# Fitting a Minibinder to a START-like Domain

The target is a START-like domain-containing protein from Prevotella, and the binder is a small helical protein of 86 residues. The site poses a mixed chemical problem. Part of it is oily, and a binder covers that best with nonpolar side chains that shed water easily. Around the oily part lie hydroxyl groups, several acids and a lysine, which ask for hydrogen bonds or for charges of the right sign. A good binder has to satisfy both kinds of surface at once, from the same few helical turns.

All the binding effects described here are computed predictions, and none has been measured; the structures are models too.

Target sequence: MSRKIELEYELKTHSGSAVWTLISTPIGMMKWLADEVTLEGETATFVWGDPLREHDTHTATVIEMVKNSHIRLHWDSSDSDAYWEIRMFHSEIAGNYHLAVTDFTEDDEPEDLVRIWDQNIDRLHRITGV

Starting binder sequence: MTSDEFIEAMLKGKAEPVSEEEYFRLFGELVEEYLAARARLEEARDATEDEEEREEIDEALDELFNKFDGYVFLFGKFFRRYILNQ

Backbone model:
Amino acid sequence: MSRKIELEYELKTHSGSAVWTLISTPIGMMKWLADEVTLEGETATFVWGDPLREHDTHTATVIEMVKNSHIRLHWDSSDSDAYWEIRMFHSEIAGNYHLAVTDFTEDDEPEDLVRIWDQNIDRLHRITGV
Amino acid sequence: MTSDEFIEAMLKGKAEPVSEEEYFRLFGELVEEYLAARARLEEARDATEDEEEREEIDEALDELFNKFDGYVFLFGKFFRRYILNQ
């Protein structure tokens, strides 16, 4: 049984268009999520590692993409209804943006997945300053 | 082949490697197109006193820059991938 993980991260930026680009486009996602990202039709491909050496490749189907709101993927290797989603929203109090991440793990120790997302967000901040 | 065509192919995972000379020619074309588009927008902004029109042009300049920044990133990231065909 897969376990749902829901995480929220605060960003410094007040720019919705910058956030949307970073979570919904291959170029944006390559800055922080994966080493290579391609998108053709509804099929997204993510590569971690060096393609000329040891690497991991995963393909996904884009289930939902709503501009300035969220992107949801289903991994092609998954037989369950588990999904991967990044949602953006505006803070009414501070005026900045937040990311809500939904992911799934079969692992008994979800801390590994949380650590991966913490690392992704650290890269996002370092590379883009958002 | 144009820089736009090459970029689209890279983003779709369909680009084929090119020579180092061609790779930098494509990047140079991208830079030239950006500078020309920026110059046209700046000229249009200088020619108008309408505050609403100036604001729309400033937004277009921001969008143009953000698009260019993304493409510069792409060319830097894929340098090793698309210059030599192993």
């Amino acid at each position: 049984m897969s376990r749902k993980i829901e995480l929220e991260y605060e960003l410094k930026t007040h720019s919705g268009s910058a956030v949307w680009t970073l979570i919904s486009t291959p170029i944006g996602m390559m800055k922080w999520l994966a080493d290579e990202v391609t998108l053709e039709g509804e099929t997204a491909t993510f590569v971690w590692g060096d393609p000329l050496r040891e690497h991991d490749t995963h393909t996904a189907t884009v289930i939902e993409m709503v501009k300035n709101s969220h992107i949801r993927l289903h991994w092609d290797s998954s037989d369950s209804d588990a999904y991967w989603e990044i949602r953006m929203f505006h803070s009414e109090i501070a005026g900045n943006y937040h990311l809500a991440v939904t992911d799934f793990t079969e692992d008994d120790e979800p801390e590994d997945l949380v650590r991966i997302w913490d690392q992704n967000i650290d890269r996002l901040h370092r590379i883009t300053g958002v | 082949m144009t820089s736009d065509e090459f970029i689209e192919a890279m983003l779709k995972g369909k680009a084929e490697p090119v020579s180092e000379e061609e790779y930098f020619r494509l990047f140079g074309e991208l830079v030239e197109e950006y500078l020309a588009a920026r110059a046209r927008l700046e000229e249009a902004r200088d020619a108008t006193e309408d505050e609403e029109e100036r604001e729309e042009i400033d937004e277009a300049l921001d969008e143009l820059f953000n698009k260019f920044d993304g493409y510069v990133f792409l060319f830097g990231k894929f340098f090793r991938r698309y210059i030599l065909n192993q």

On the target, the nonpolar residues of the site include A18, L22, P26, I27 and M30 on helices and V37 on a strand. S17 and T21 add hydroxyls, K31 adds a positive charge, and D35, E36 and E40 make the neighboring strands acidic. The binder faces this surface mainly with its helix 1 and its long helix 3. At the outset the model does not settle on a trustworthy placement for the starting design, so its contacts cannot be read.

## First looks at helix 3 and helix 1

F78Y changes a phenylalanine in the later part of the binder's helix 3 to tyrosine, which keeps the ring and adds a hydroxyl. Predicted binding is unchanged. Neither the parent nor the mutant has a reliable modelled placement, so there are no contacts from which to explain the result. The parent stays as it was, with F78.

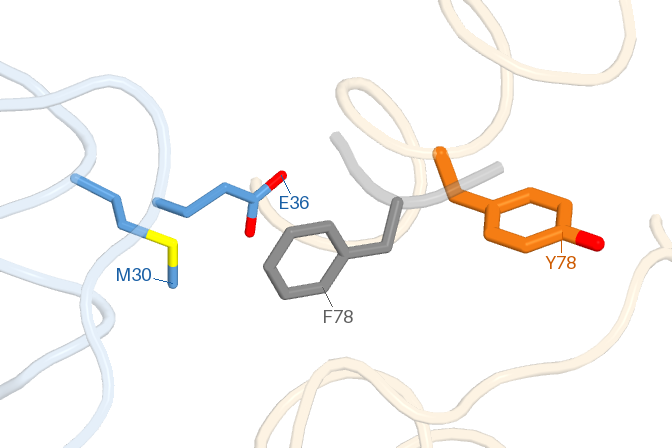
Close-up of F78Y, with the old side chain in gray, the new one in orange and the target's M30 and E36 in blue. Only one of the repeated predictions is pictured each time, with dashes for its possible hydrogen bonds; the text counts only contacts that most of the models share.

N66V replaces a polar asparagine in the middle of the binder's helix 3 with valine, a nonpolar side chain of similar size. The modelled interface improves. No dependable contact can be read for N66 in the parent, whereas V66 sits snugly against the target's A18, T21 and L22. A likely reason is that valine gives up water more cheaply than asparagine when it is covered by a mostly nonpolar surface. This mutant becomes the new parent.

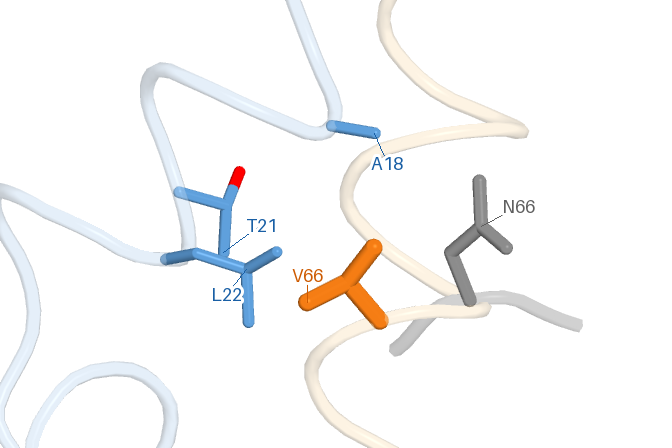
Close-up of N66V beside the target's A18, T21 and L22.

L11M works on the binder's helix 1, exchanging one nonpolar side chain for another: branched leucine for unbranched, more flexible methionine. The mutant ranks higher than its parent. L11 makes only light contact with the target's I27, M30, V37 and T38, while M11 nestles firmly against P26, I27 and M30. The binder's L74 gives up its own contact with M30 in the process. Methionine's flexibility probably helps it settle on this oily patch. M11 is carried forward into the parent.

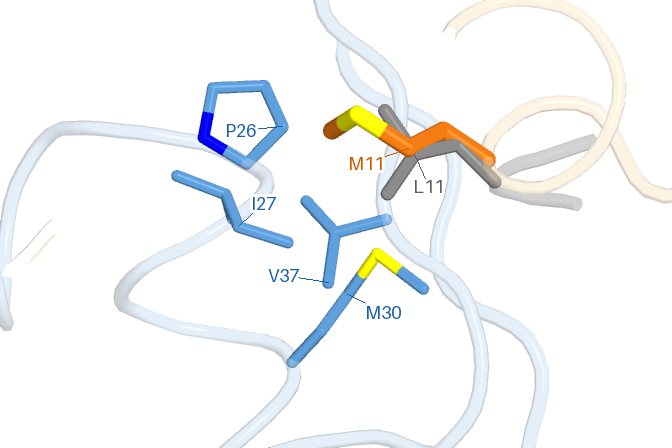
Close-up of L11M near the target's P26, I27, M30 and V37.

## The middle of helix 3

E63H replaces a negatively charged glutamate on the binder's helix 3 with histidine, which is bulkier and has a ring. Predicted binding is greatly reduced. In the parent, E63 only grazes the target's T21. In the mutant the model no longer finds a placement it can vouch for, so the contacts do not show why so light a touch should matter so much. The parent keeps E63.

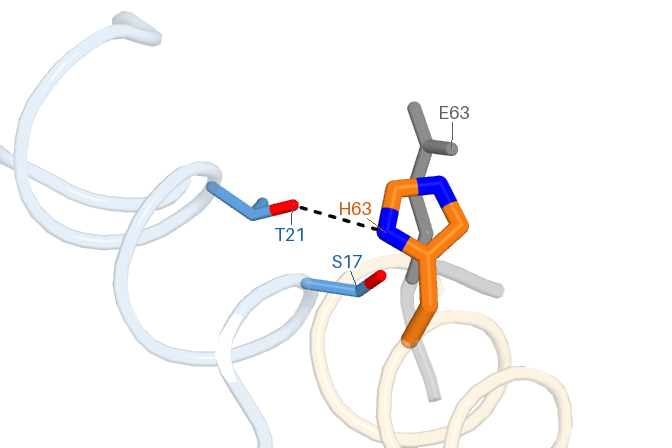
Close-up of E63H near the target's S17 and T21.

G70Q/Y71L makes two neighboring replacements on the binder's helix 3, giving a glycine a long polar side chain and exchanging a tyrosine for leucine. The pair is computed to be strongly unfavorable. In the parent, G70 lightly touches the target's I27 and K31, and Y71 lies against I27; in the mutant neither position has a contact that can be trusted. Added bulk at 70 or the missing aromatic ring at 71 could each be to blame, and this mutant cannot separate them. The parent is retained.

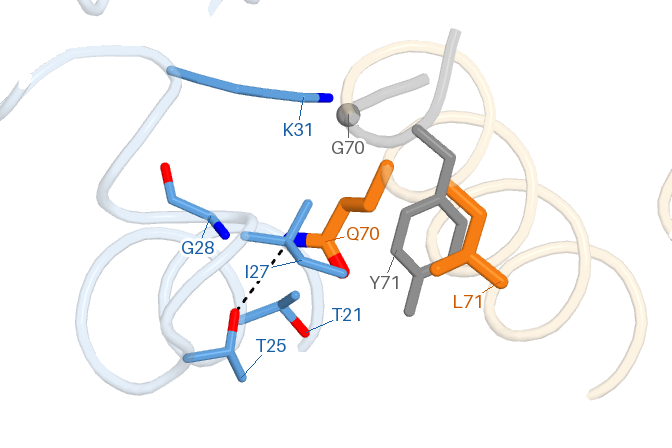
Close-up of G70Q/Y71L, with the target's T21, T25, I27, G28 and K31.

K67L replaces a lysine on the binder's helix 3 with leucine, trading a positive charge for a nonpolar side chain. The predicted effect is positive. K67 rests on the target's T21 and I27; L67 keeps T21 but lets go of I27, which the binder's L74 now covers instead. The gain plausibly comes from no longer having to strip water from a charged group here. L67 joins V66 and M11 in the new parent.

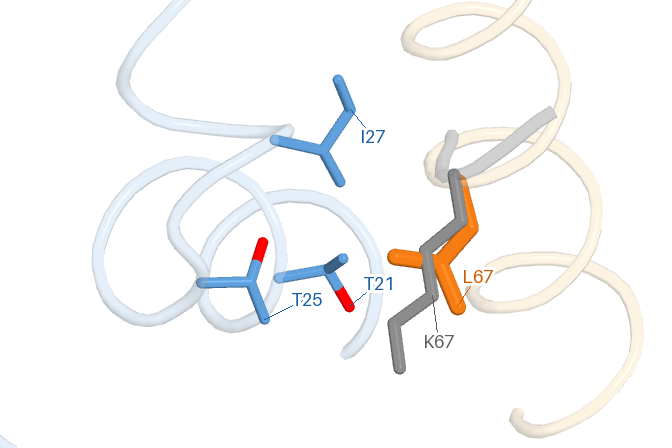
Close-up of K67L beside the target's T21, T25 and I27.

D69Q swaps an aspartate on the binder's helix 3 for glutamine, which is longer and uncharged. The mutant ranks lower than its parent. D69 forms a salt bridge with the target's K31, and Q69 manages a hydrogen bond to the same lysine. Farther away, the salt bridge between the binder's K12 and the target's E40 disappears as well. The simplest inference is that a neutral partner holds K31 less well than a negative one. D69 remains in the parent.

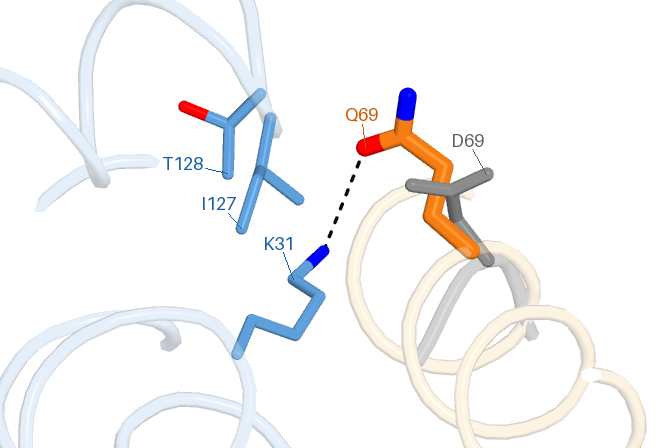
Close-up of D69Q with the target's K31, I127 and T128.

L67Q/Y82I combines a polar replacement at 67 with the loss of a tyrosine near the end of the binder's helix 3. Predicted binding falls steeply. The parent's L67 leans on the target's T21 and its Y82 on the target's L52, but the mutant has no dependable contact at either position. A polar side chain at 67 may be costly, in keeping with the gain from K67L, yet the change at 82 could contribute just as well. Both parent residues stay.

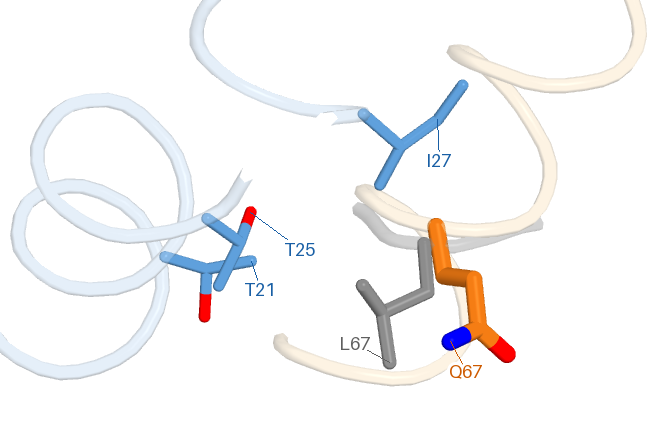
Close-up of the L67Q replacement in L67Q/Y82I, with the target's T21, T25 and I27.

## Tyrosines, the helix 1 contact and position 74

Y71A/Y82F trims one tyrosine of the binder's helix 3 to alanine and removes only the hydroxyl from another. The predicted effect is negative. Where Y71 lies against the target's I27, A71 merely brushes it, and F82 holds no lasting contact in place of Y82's hold on L52. The rest of the interface shifts too. The binder's M11 leaves M30 and pairs with L39 through backbone atoms of both chains, K14 replaces K12 as the partner of E40, and the salt bridge between the binder's R81 and the target's D50 is lost. The small alanine probably covers I27 poorly, but the two edits cannot be credited separately. The parent is unchanged.

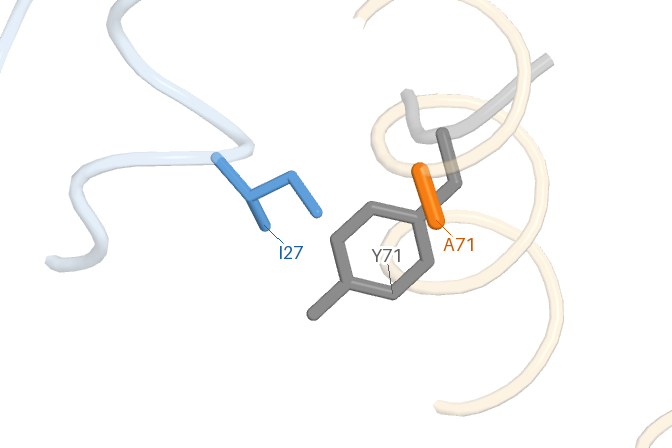
Close-up of the Y71A replacement in Y71A/Y82F, with the target's I27.

M11E puts a negative charge on the binder's helix 1 in place of methionine. The modelled interface deteriorates badly. M11 covers the target's P26, I27 and M30, while E11 keeps only I27. The binder's D69 gains a packing contact with K31, but the K12–E40 and R81–D50 salt bridges vanish, along with Y82's contact with L52. A charged side chain is likely a poor match for this oily patch, because covering it means pulling the charge out of water. M11 is kept.

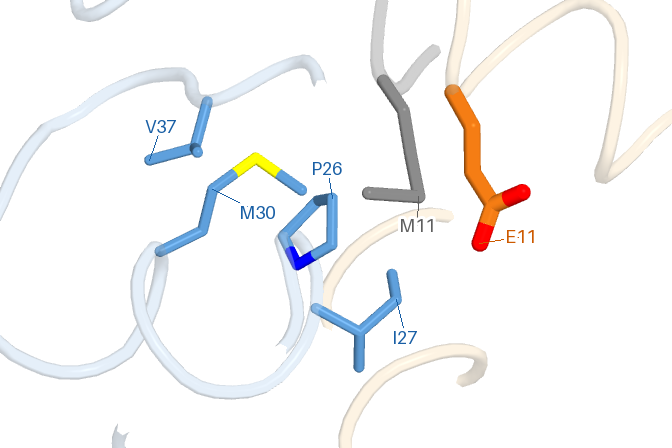
Close-up of M11E near the target's P26, I27, M30 and V37.

L74V shortens a leucine on the binder's helix 3 to valine, a small change between nonpolar side chains. Predicted binding is nonetheless reduced. The contacts at 74 do not explain this, since L74 touches the target's I27 whereas V74 reaches both I27 and M30. The binder's K77 and F78 also gain contact with M30, and K12 presses closer to E40. On the debit side, R81 loses its salt bridge with D50 and Y82 its contact with L52, which may account for part of the drop. The parent keeps L74.

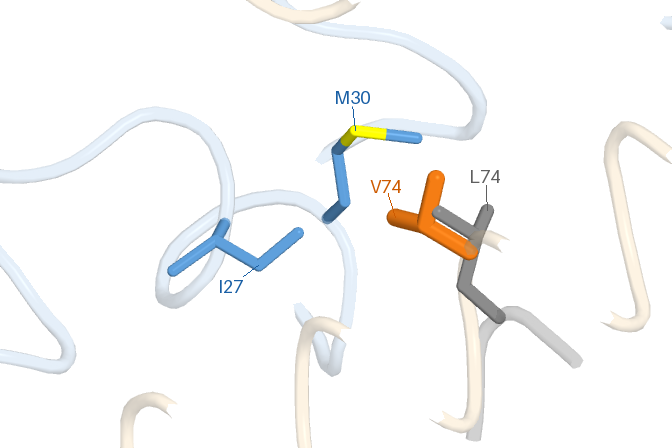
Close-up of L74V with the target's I27 and M30.

M11L returns the helix 1 position to the leucine of the starting design, now with V66 and L67 in place. The replacement is computed to be unfavorable. M11's firm contact with the target's P26, I27 and M30 gives way to a light one with I27, M30, V37 and T38. Leucine is just as oily, so the difference probably lies in shape, with the flexible, unbranched chain fitting better. The parent still carries M11.

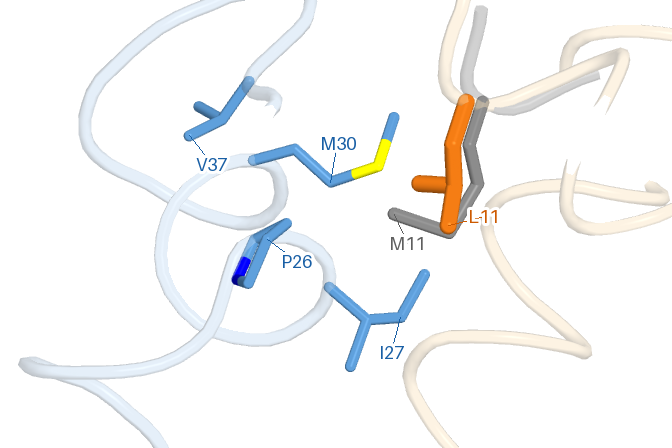
Close-up of M11L near the target's P26, I27, M30 and V37.

M11N tests a shorter, polar side chain at the same place on the binder's helix 1. This mutant ranks much lower than its parent. The packing on P26 and M30 is gone, and N11 only skims the target's I27, V37, T38 and L39. L74 picks up M30, and R81 trades its salt bridge with D50 for one with E36, while E59's packing on S17 and Y82's on L52 are lost. Asparagine is probably both too short and too polar to fill methionine's role. M11 stays in the parent.

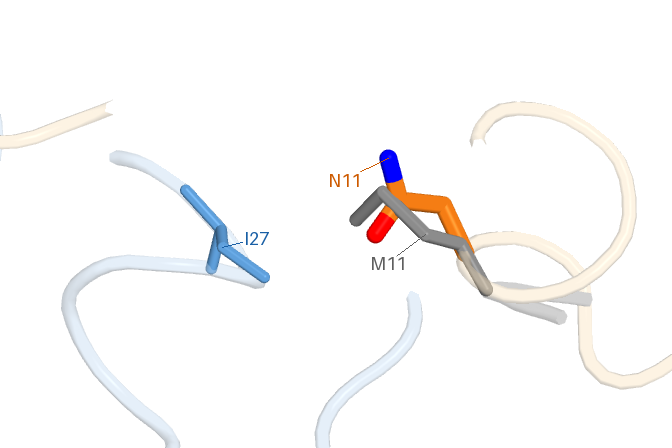
Close-up of M11N, with the old binder laid onto the new pose and the target's I27 drawn.

## The start of helix 3 and the loop after helix 1

E63Q removes the charge from the glutamate at 63 on the binder's helix 3 and leaves its size nearly the same. Predicted binding is greatly reduced. Locally the contact looks closer, because E63 only grazes the target's S17 and T21 while Q63 rests properly on T21. The losses are elsewhere: the K12–E40 and R81–D50 salt bridges, and Y82's contact with L52. Position 63 itself therefore offers no explanation, and why the distant contacts fail is unclear. E63 remains.

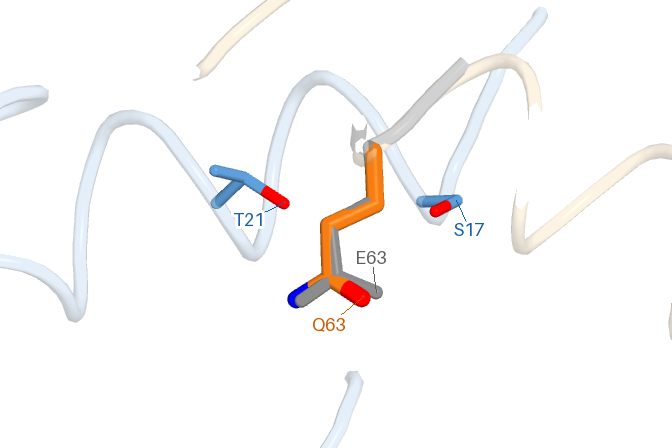
Close-up of E63Q with the target's S17 and T21.

E59A/E63H removes two glutamates that sit one helical turn apart on the binder's helix 3, leaving alanine at 59 and histidine at 63. The modelled interface improves. E59 packs on the target's S17 and also hydrogen-bonds to it through its backbone; A59 keeps that backbone bond and drops the packing. H63 both rests on T21 and hydrogen-bonds to it, where E63 had only a loose touch. The new bond to T21 may help, but E63H alone, tried before L67 was in place, is strongly unfavorable. Whether E59A, L67 or both make the difference is unresolved. Both replacements enter the new parent.

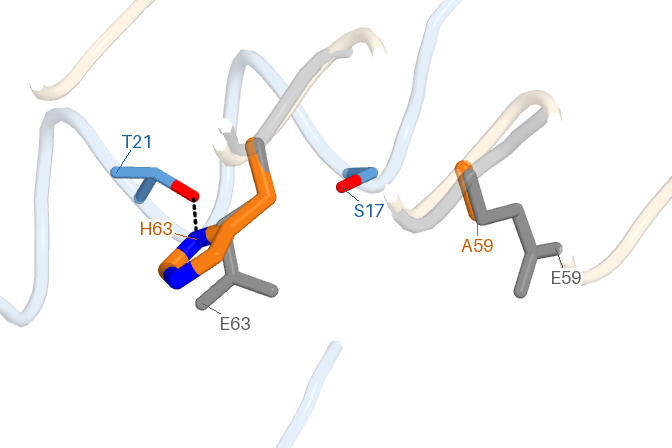
Close-up of E59A/E63H beside the target's S17 and T21.

D62N neutralizes an aspartate on the binder's helix 3 and hardly alters its size. It is computed to be highly unfavorable. D62 hydrogen-bonds to the target's S15, whereas N62 packs on S15 and hydrogen-bonds to T13 instead. Nearby, A59 loses its backbone bond to S17 and H63 its packing on T21. On helix 1, M11 leaves M30 for a backbone-to-backbone bond with L39, as K12 and K14 press against E40. With size almost constant, the missing negative charge is the likeliest root of the change. The parent keeps D62.

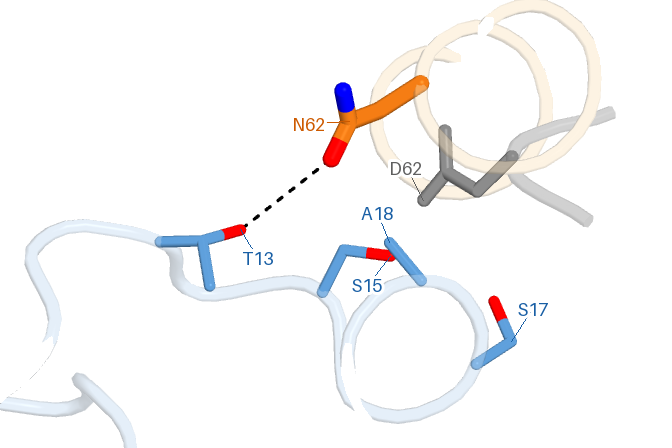
Close-up of D62N with the target's T13, S15, S17 and A18.

G13K adds a long, positively charged side chain to the loop that follows the binder's helix 1. Predicted binding stays level. G13 barely meets the target's E36, while K13 lies along it and forms a salt bridge. The new attraction may be offset by the cost of drawing both charges out of water. The parent retains G13.

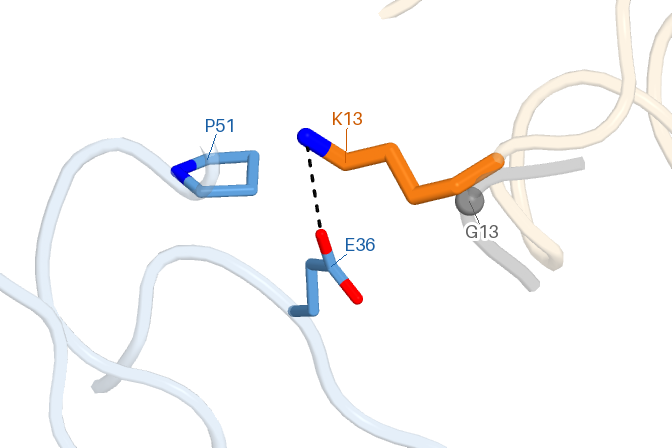
Close-up of G13K near the target's E36 and P51.

F78Y returns to the later part of the binder's helix 3, this time in a parent whose placement can be read. Again the mutant ranks level with its parent. Neither F78 nor Y78 holds a lasting contact with the target, which fits the lack of effect. The one recorded loss is the hydrogen bond from the side chain of the binder's K77 to the backbone of the target's D35, and it brings no visible penalty. F78 stays.

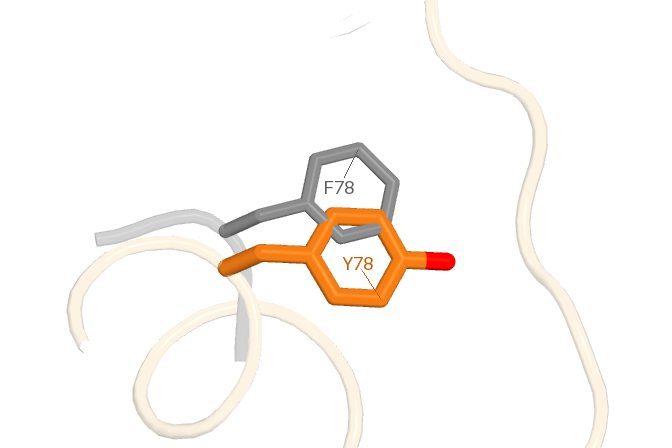
Close-up of F78Y, where no target residue is close enough to be drawn.

The best design overall is therefore the parent that carries L11M, E59A, E63H, N66V and K67L. It ranks far above the starting design, and its modelled interface is now a confident one.

Final binder sequence: MTSDEFIEAMMKGKAEPVSEEEYFRLFGELVEEYLAARARLEEARDATEDEEEREEIDAALDHLFVLFDGYVFLFGKFFRRYILNQ

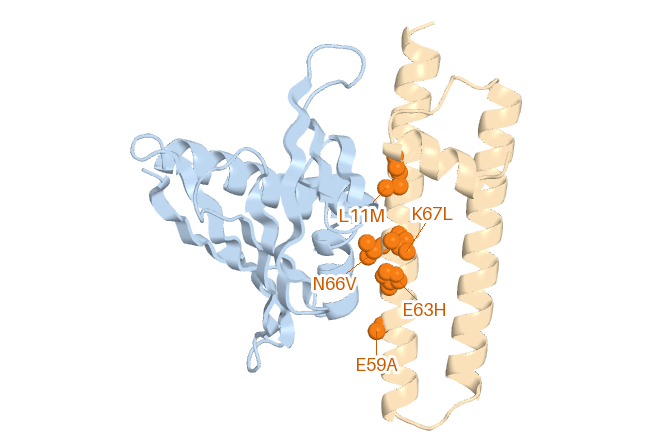
The whole final complex, with the target in pale blue, the binder in pale orange and the side chains that differ from the start as orange spheres.

## What this target wants from a binder

The predictions favor a nonpolar core flanked by well-placed charges. On the binder's helix 1, position 11 should be a flexible, unbranched nonpolar side chain that covers the target's P26, I27 and M30. Methionine outranks leucine in both directions of the swap, and glutamate and asparagine fare much worse.

On helix 3, position 66 suits a compact nonpolar residue against A18, T21 and L22, with valine preferred over asparagine. Position 67 favors leucine over lysine on T21. Glutamine there coincides with a steep drop, but only alongside a change at 82. Leucine at 74 is preferred to valine, although the local contacts do not say why. Tyrosine at 71 appears useful against I27, a lesson that stays tentative because both replacements there came with a second edit.

Negative charge matters at two places on the same helix. The predictions favor aspartate at 69, facing K31, and at 62, beside S15; their uncharged replacements are unfavorable. Position 63 depends on its surroundings. Histidine is favorable there together with alanine at 59, yet unfavorable alone in an earlier parent, and glutamine is unfavorable too. At 59, the bond to S17 comes from the backbone and survives the change to alanine.

Some contacts in the final model were never tested directly: K12 with E40, F73 with K31 and I127, and K77 with the backbone of D35. The K12 salt bridge is missing from several of the weakened mutants, so it seems prudent to keep it.

What to avoid, on these predictions, is a polar or charged side chain at 11 and the loss of negative charge at 62 or 69. An added salt bridge is no guarantee of a gain either, as lysine at 13 shows, and position 78 accepts phenylalanine or tyrosine equally well.